Reading an antibody interface with NapD

How does an antibody hold a surface that is both oily and charged? This site on the chaperone NapD from Denitratisoma mixes methionine, leucine and alanine with glutamate and threonine. Nonpolar side chains favor close cover, while polar groups need partners to replace the water they lose. All structures and outcomes here come from computational prediction, with nothing measured.

NapD sequence: MDLVNRSAAFPVIPERQTVNLLSAILLAHPSGLESLRTALMALPGVEVHAASPQGKLIITLETTDDAETMSMFEAIGKMDEVLSATMVYHQTESDPDKEFSYETDAA

Starting antibody Fv: VH: QVQLVQSGAEVKKPGASVKVSCKASGYTFTQSVLHWVRQAPGQGLEWMGWIAPKIDLTNFAQIFQGRVTLTRDTSISTAYMDLNRLKSDDTAVYYCARDYGTNDGGGYRLTEVWGAGTTVTVSS VL: DIQMTQSPSSLSASVGDRVTITCQASQDIGSKLNWYQQQPGKAPKLLIYDATSLQTGVPSRFSGSGSGTDFTFTISSLQPEDIGTYYCQQHYRGFTFGGGTKLEIK

Numbering runs sequentially along each chain. Antibody residues carry VH or VL, and target residues carry NapD.

At the start, CDR-H2 covers a nonpolar patch including NapD L43, P44, M72 and M79, with polar links to NapD E68 and E81. CDR-H1 and CDR-H3 meet the helix bearing NapD T38 and M41, and CDR-L3 reaches NapD E62. This antibody is the first working design, and each new design is built from and compared with the best so far.

Q: Would VH L57T with VH T102V tighten or loosen the grip on NapD?

A: Loosen it, the prediction says. Threonine at VH 57 still meets NapD M72, VH 102 still only grazes NapD M41, and the pose shifts. A smaller, polar side chain may cover methionine less well than leucine, but the contacts leave the cause open. Neither substitution is kept.

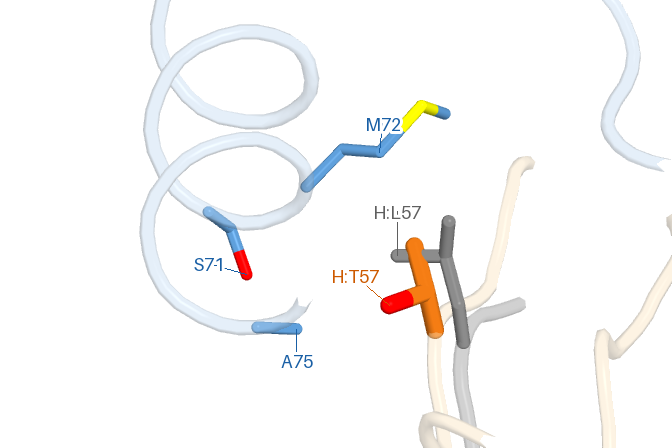
VH L57T near NapD S71, M72 and A75, with the old side chain gray, the new one orange and target residues blue. In every panel, a dashed line is a polar contact in that particular model; the text goes by what most predictions agree on, which may be fewer bonds.

Q: Do VH T58H and VH N103W improve recognition of NapD?

A: No, predicted recognition worsens sharply. VH T58 has no stable contact, while VH N103 in CDR-H3 rests against NapD M41. The variant cannot be placed reliably. Tryptophan may be too bulky here, though the histidine could also be responsible. Both are dropped.

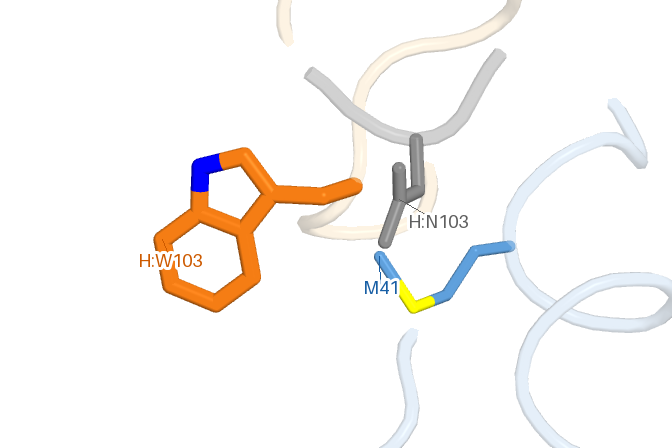
VH N103W beside NapD M41.

Q: What binding outcome is expected from VH N59H with VL Y92N?

A: Likely comparable to the working design, which stays. VH 59 trades its hydrogen bond to NapD E68 for packing against it, and VL 92 loses a faint touch on NapD E62. The shifted pose brings VH V33 onto NapD P44, so gains may offset losses.

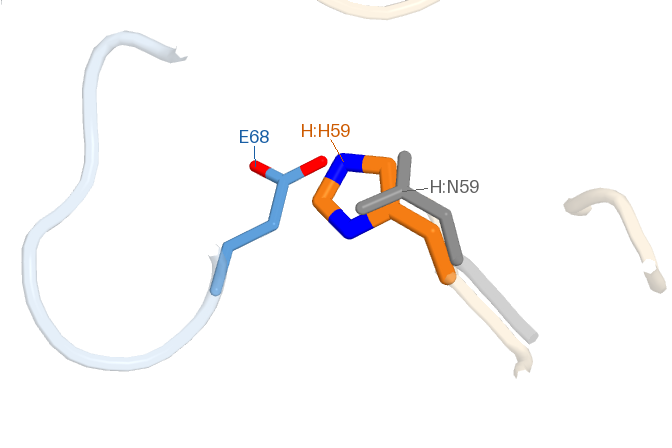
VH N59H beside NapD E68.

Q: Before VH Q31D and VH A52M go on the order sheet, do they hurt binding?

A: No, they are predicted to help. VH 31 lies against NapD T38 as either residue. In CDR-H2, VH A52 hardly reaches NapD L43, whereas methionine settles against NapD A39, A42 and L43. The pose adjusts, and VH W50 also meets NapD L43. A flexible nonpolar chain filling spare room is a plausible reason, although the aspartate may contribute. Both enter the working design.

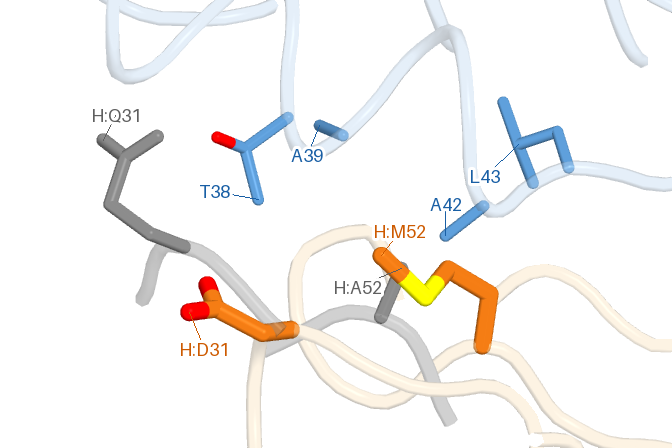
VH A52M and Q31D with NapD T38, A39, A42 and L43.

Q: Is the VH K54F plus VH L57F variant a stronger or weaker binder?

A: Much weaker in prediction, with no dependable pose. VH K54 lays its carbon chain over NapD A39 and M79, hydrogen-bonds to NapD S35 and forms a salt bridge with NapD E81. Phenylalanine can supply neither polar link, and a second ring replacing VH L57 may crowd NapD M72. The pair is discarded.

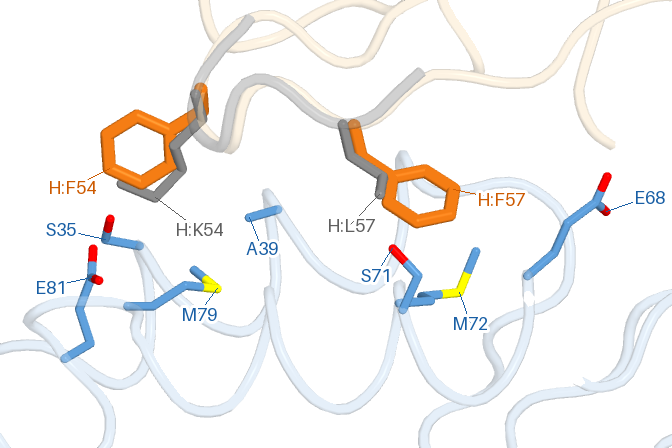
VH K54F and L57F, laid onto the earlier pose, near NapD S35, A39, M72, M79 and E81.

Q: Would VH K54R with VH T102S tighten or loosen the grip?

A: Neither, in the prediction. Arginine preserves the lysine's contacts and adds a hydrogen bond to the backbone of NapD S35. VH 102 still just brushes NapD M41, and a changed pose brings VL Q27 against NapD Q17. Either long, positive side chain seems to suit VH 54. The working design stays.

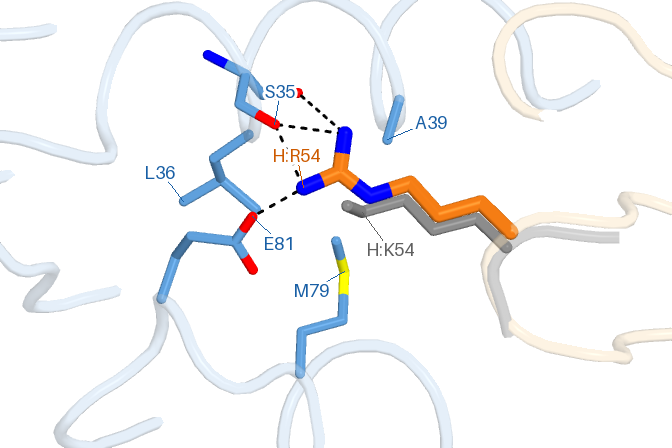
VH K54R with NapD S35, A39, M79 and E81.

Q: Do VH N59T and VH R109Y improve recognition?

A: No, computed recognition falls steeply, and the pose becomes uncertain. VH N59 hydrogen-bonds to NapD E68, while VH R109 in CDR-H3 bonds to the backbone of NapD A42 and leans on NapD P44. The earlier histidine design tolerates losing the VH 59 bond, which casts suspicion on the arginine's removal, though threonine may also fit poorly. Neither is kept.

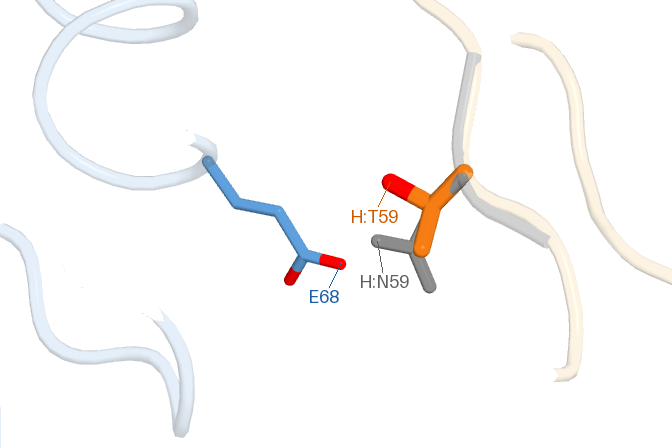
VH N59T, laid onto the earlier pose, beside NapD E68.

Q: What is the expected outcome of VH K54G with VH L57I?

A: Binding is likely severely impaired. Glycine gives up all the lysine's contacts, and isoleucine at VH 57 meets NapD A75 instead of M72. In the shifted pose, VH V33 reaches NapD L43, and VH N103 bonds to the backbone of NapD M41 and L43. These gains apparently cannot replace the lost charge pairing and nonpolar cover. The pair is dropped.

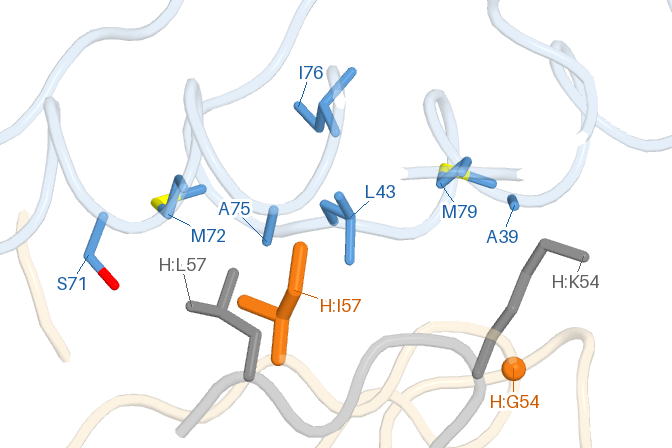
VH L57I and K54G near NapD A39, M72, A75 and M79.

Q: Before ordering VH S32E with VH R109K, should we expect binding to suffer?

A: Yes, heavily, by the prediction. VH 32 loses its slight touch on NapD A42, and lysine at VH 109 holds neither NapD A42 nor P44. The pose moves, and VH N103 leaves NapD M41. Positive charge alone may be insufficient without arginine's reach and flat hydrogen-bonding tip, although the glutamate could share the blame. Both are set aside.

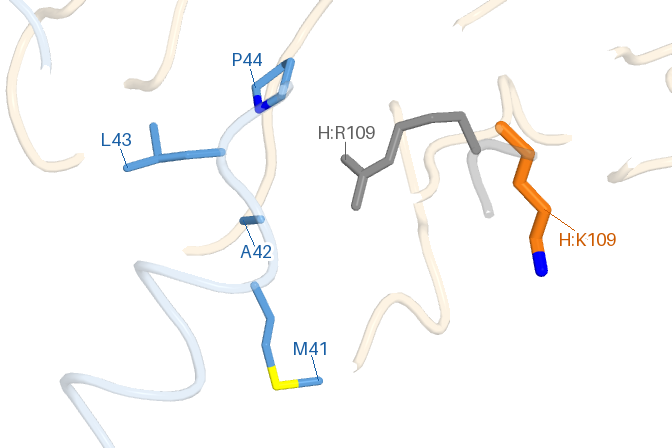
VH R109K near NapD M41, A42, L43 and P44.

Q: Does VH W50Y with VH R109I make a stronger or weaker binder?

A: A far weaker one is predicted, without a trustworthy pose. VH W50 covers NapD L43 and P44, and tyrosine offers a smaller ring. Isoleucine cannot make the arginine's bond to the NapD A42 backbone. Both substitutions plausibly weaken the hold around NapD P44, and neither is kept.

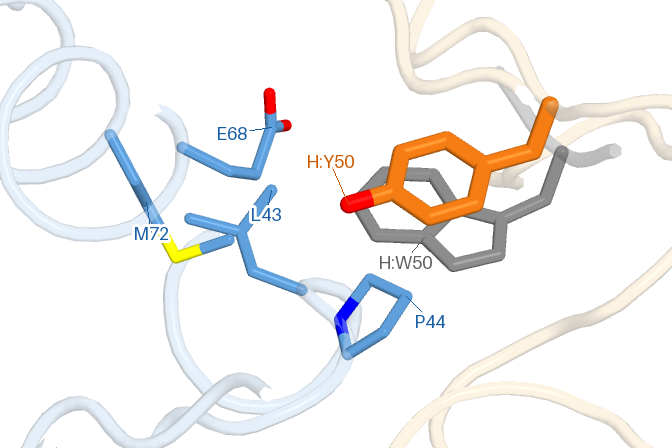
VH W50Y with NapD L43, P44, E68 and M72.

Q: Would VH D31S with VH T102W tighten or loosen the grip?

A: Loosen it greatly, in the model. Serine at VH 31 leaves NapD T38 and only skims NapD A42, while tryptophan turns the marginal contact of VH 102 with NapD M41 into real packing. The contacts do not readily explain so large a loss. The working design stands.

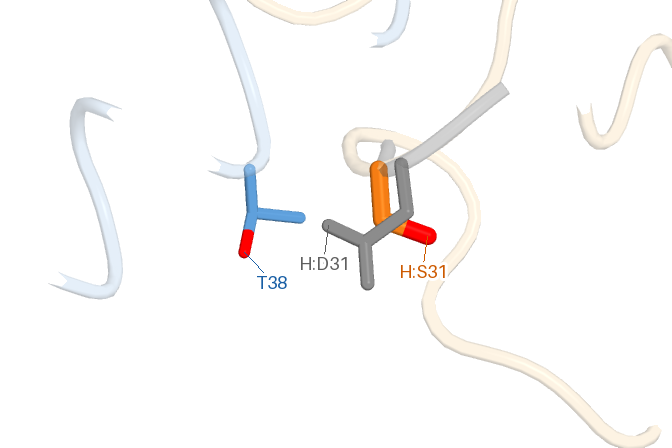
VH D31S beside NapD T38.

Q: Do VH N103I and VL D28I improve recognition?

A: No, predicted recognition is far worse, and no reliable pose emerges. Beforehand, VH N103 sits against NapD M41, and VL D28 in CDR-L1 scarcely touches NapD P14. Both polar groups become branched hydrocarbons, which might disturb the loops, but the effects cannot be separated. Both are dropped.

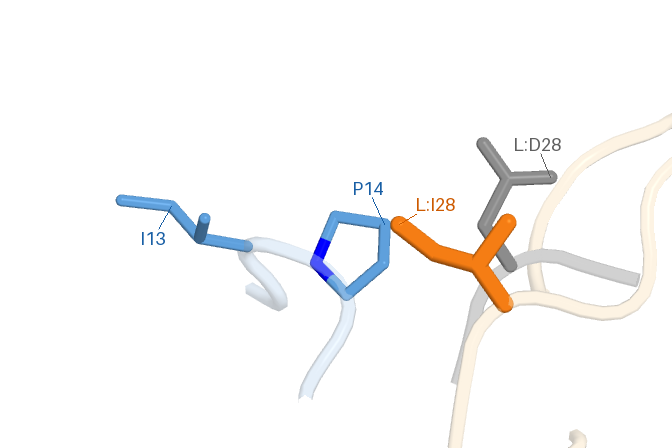
VL D28I, laid onto the earlier pose, near NapD I13 and P14.

Q: What should we expect from VH I55V with VH L57N?

A: Likely much poorer binding, with the pose unresolved. VH I55 covers NapD L43 and M79, and VH L57 covers NapD M72. Shortening one and making the other polar probably leaves this oily patch poorly matched. Neither carries forward.

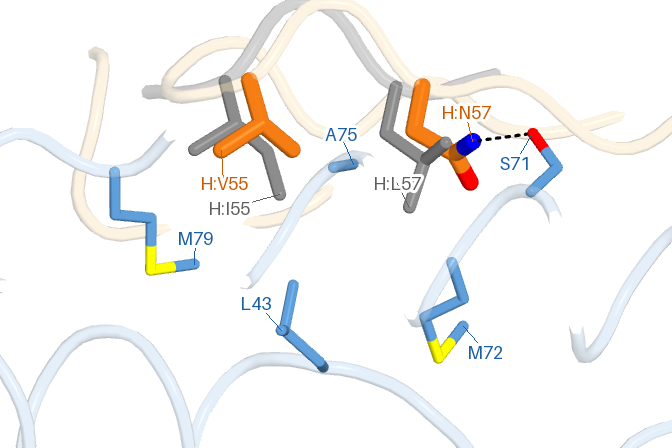
VH L57N and I55V near NapD L43, M72, A75 and M79.

Q: Before VH M52A and VH G101S are ordered, do they hurt binding?

A: Yes, predicted binding suffers. Alanine surrenders the methionine's packing on NapD A39, A42 and L43, retaining only a trace of the last. Serine at VH 101 turns a glancing contact into a hydrogen bond to the NapD M41 backbone. However, the pose shifts, VH W50 leaves NapD L43, and VH N103 leaves NapD M41. This supports a role for methionine without isolating it. The working design stays.

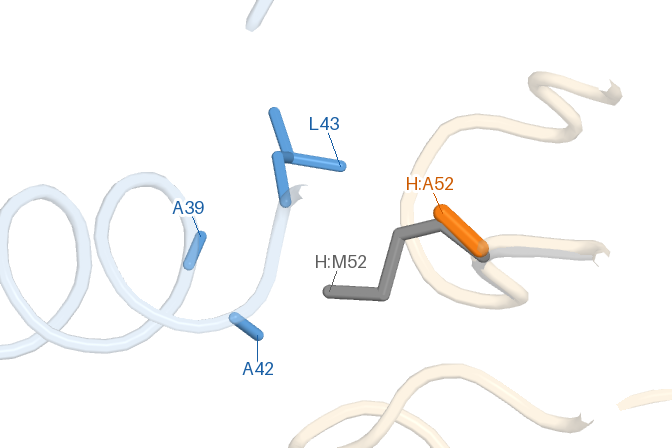
VH M52A with NapD A39, A42 and L43.

Q: Is the VH D104R plus VL R93Y variant stronger or weaker?

A: Far weaker, as modelled, and its placement is uncertain. VH D104 has no lasting contact, but VL R93 in CDR-L3 pairs with NapD E62 and lies against NapD V19 and T64. Tyrosine cannot form that salt bridge, and the charge reversal in CDR-H3 may add trouble. Both are discarded.

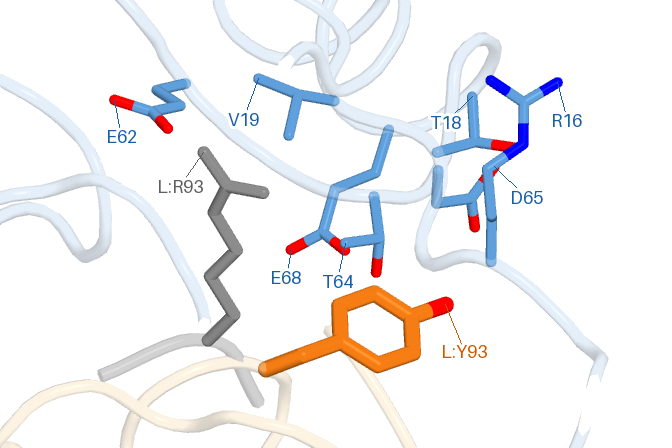
VL R93Y near NapD V19, E62 and T64.

Q: Would VL Y92R with VL R93H tighten or loosen the grip?

A: Tighten it, the prediction says. VL 92, previously without a stable contact, takes over the salt bridge to NapD E62. Histidine at VL 93 lies along NapD E62, T63 and T64, and the adjusted pose brings VL Q27 onto NapD Q17. NapD E62 seems to want a positive partner, which either position can supply. Both join the working design.

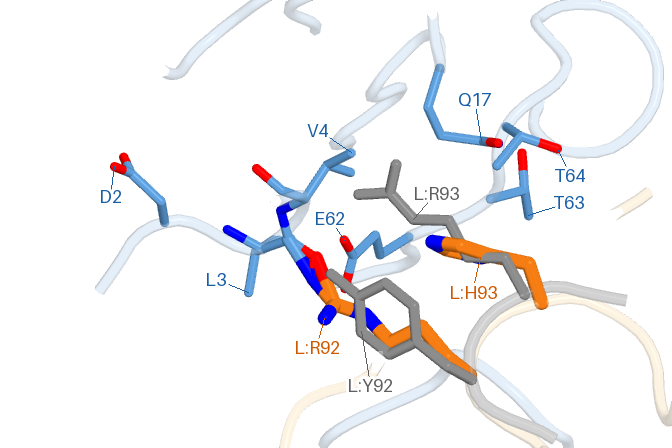
VL R93H and Y92R with NapD Q17, E62, T63 and T64.

Q: Do VL H93L and VL G94R improve recognition?

A: Yes, predicted recognition improves. Leucine retains the histidine's contacts and adds NapD Q17. Where glycine offers no steady contact, VL R94 packs against and hydrogen-bonds to NapD T64 and forms a salt bridge with NapD E68. VH V33 also meets NapD P44, and VL Q27 bonds to the NapD Q17 backbone. Matching another glutamate while extending the packing plausibly explains the gain. Both are kept.

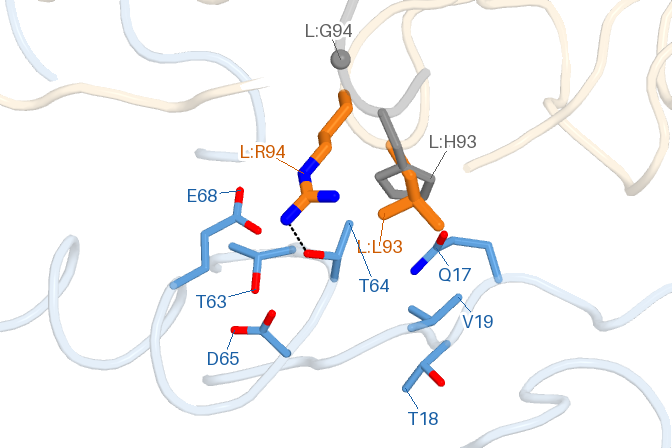
VL H93L and G94R with NapD Q17, T63, T64 and E68.

Q: What outcome is expected from VH N103I with VH G105V?

A: Likely comparable binding. VH N103 now hydrogen-bonds to the backbone of NapD M41, L43 and V46 and packs against NapD M41 and V46. Isoleucine loses all of this, VH 105 makes no stable contact either way, and VH R109 releases NapD A42 and P44. The contacts do not explain the tolerance, though the revised CDR-L3 might make CDR-H3 less critical. Neither substitution is kept.

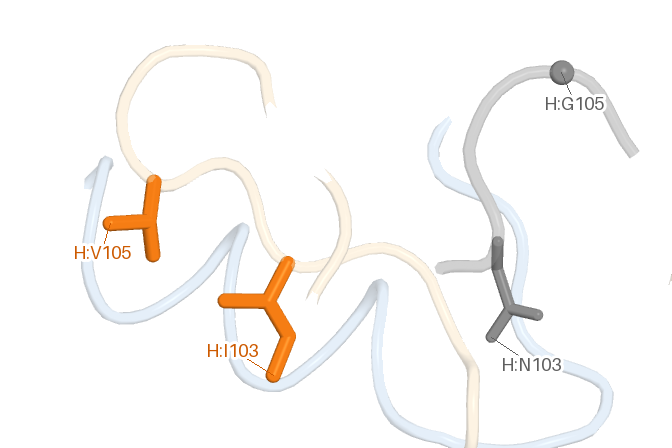
VH N103I and G105V, with the old binder laid onto the new pose and no NapD residue close enough to draw.

The best design overall carries VH Q31D and A52M with VL Y92R, R93L and G94R. Its predicted binding is far better than the start's, and its interface is modelled with confidence.

Final antibody Fv: VH: QVQLVQSGAEVKKPGASVKVSCKASGYTFTDSVLHWVRQAPGQGLEWMGWIMPKIDLTNFAQIFQGRVTLTRDTSISTAYMDLNRLKSDDTAVYYCARDYGTNDGGGYRLTEVWGAGTTVTVSS VL: DIQMTQSPSSLSASVGDRVTITCQASQDIGSKLNWYQQQPGKAPKLLIYDATSLQTGVPSRFSGSGSGTDFTFTISSLQPEDIGTYYCQQHRLRFTFGGGTKLEIK

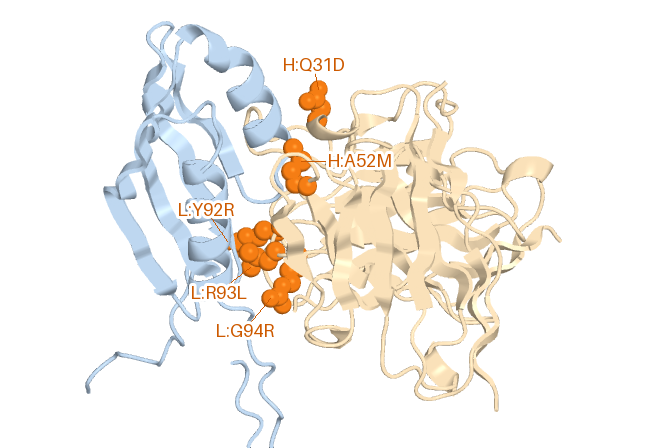
The whole final complex, with NapD pale blue, the antibody pale orange and side chains that differ from the start as orange spheres.

What does NapD want from a binder? The predictions favor nonpolar cover over NapD A39, L43, P44, M72 and M79, supplied by tryptophan at VH 50, methionine at VH 52, isoleucine at VH 55 and leucine at VH 57. They favor long, positive side chains facing the glutamates: lysine or arginine at VH 54 for NapD E81, and arginines at VL 92 and VL 94 for NapD E62 and E68. Between those arginines, leucine at VL 93 supplies packing.

They also favor keeping VH D31 against NapD T38, a polar VH 59 beside NapD E68, and VH R109 at the NapD A42 backbone, although the contacts of VH R109 and N103 appear dispensable in one design with the revised CDR-L3.

Because the substitutions come in pairs, each warning is an inference. The predictions argue against shrinking or adding polarity to the nonpolar CDR-H2 residues, leaving NapD E62 or E81 without a positive partner, and placing bulky aromatics in CDR-H3 near NapD M41.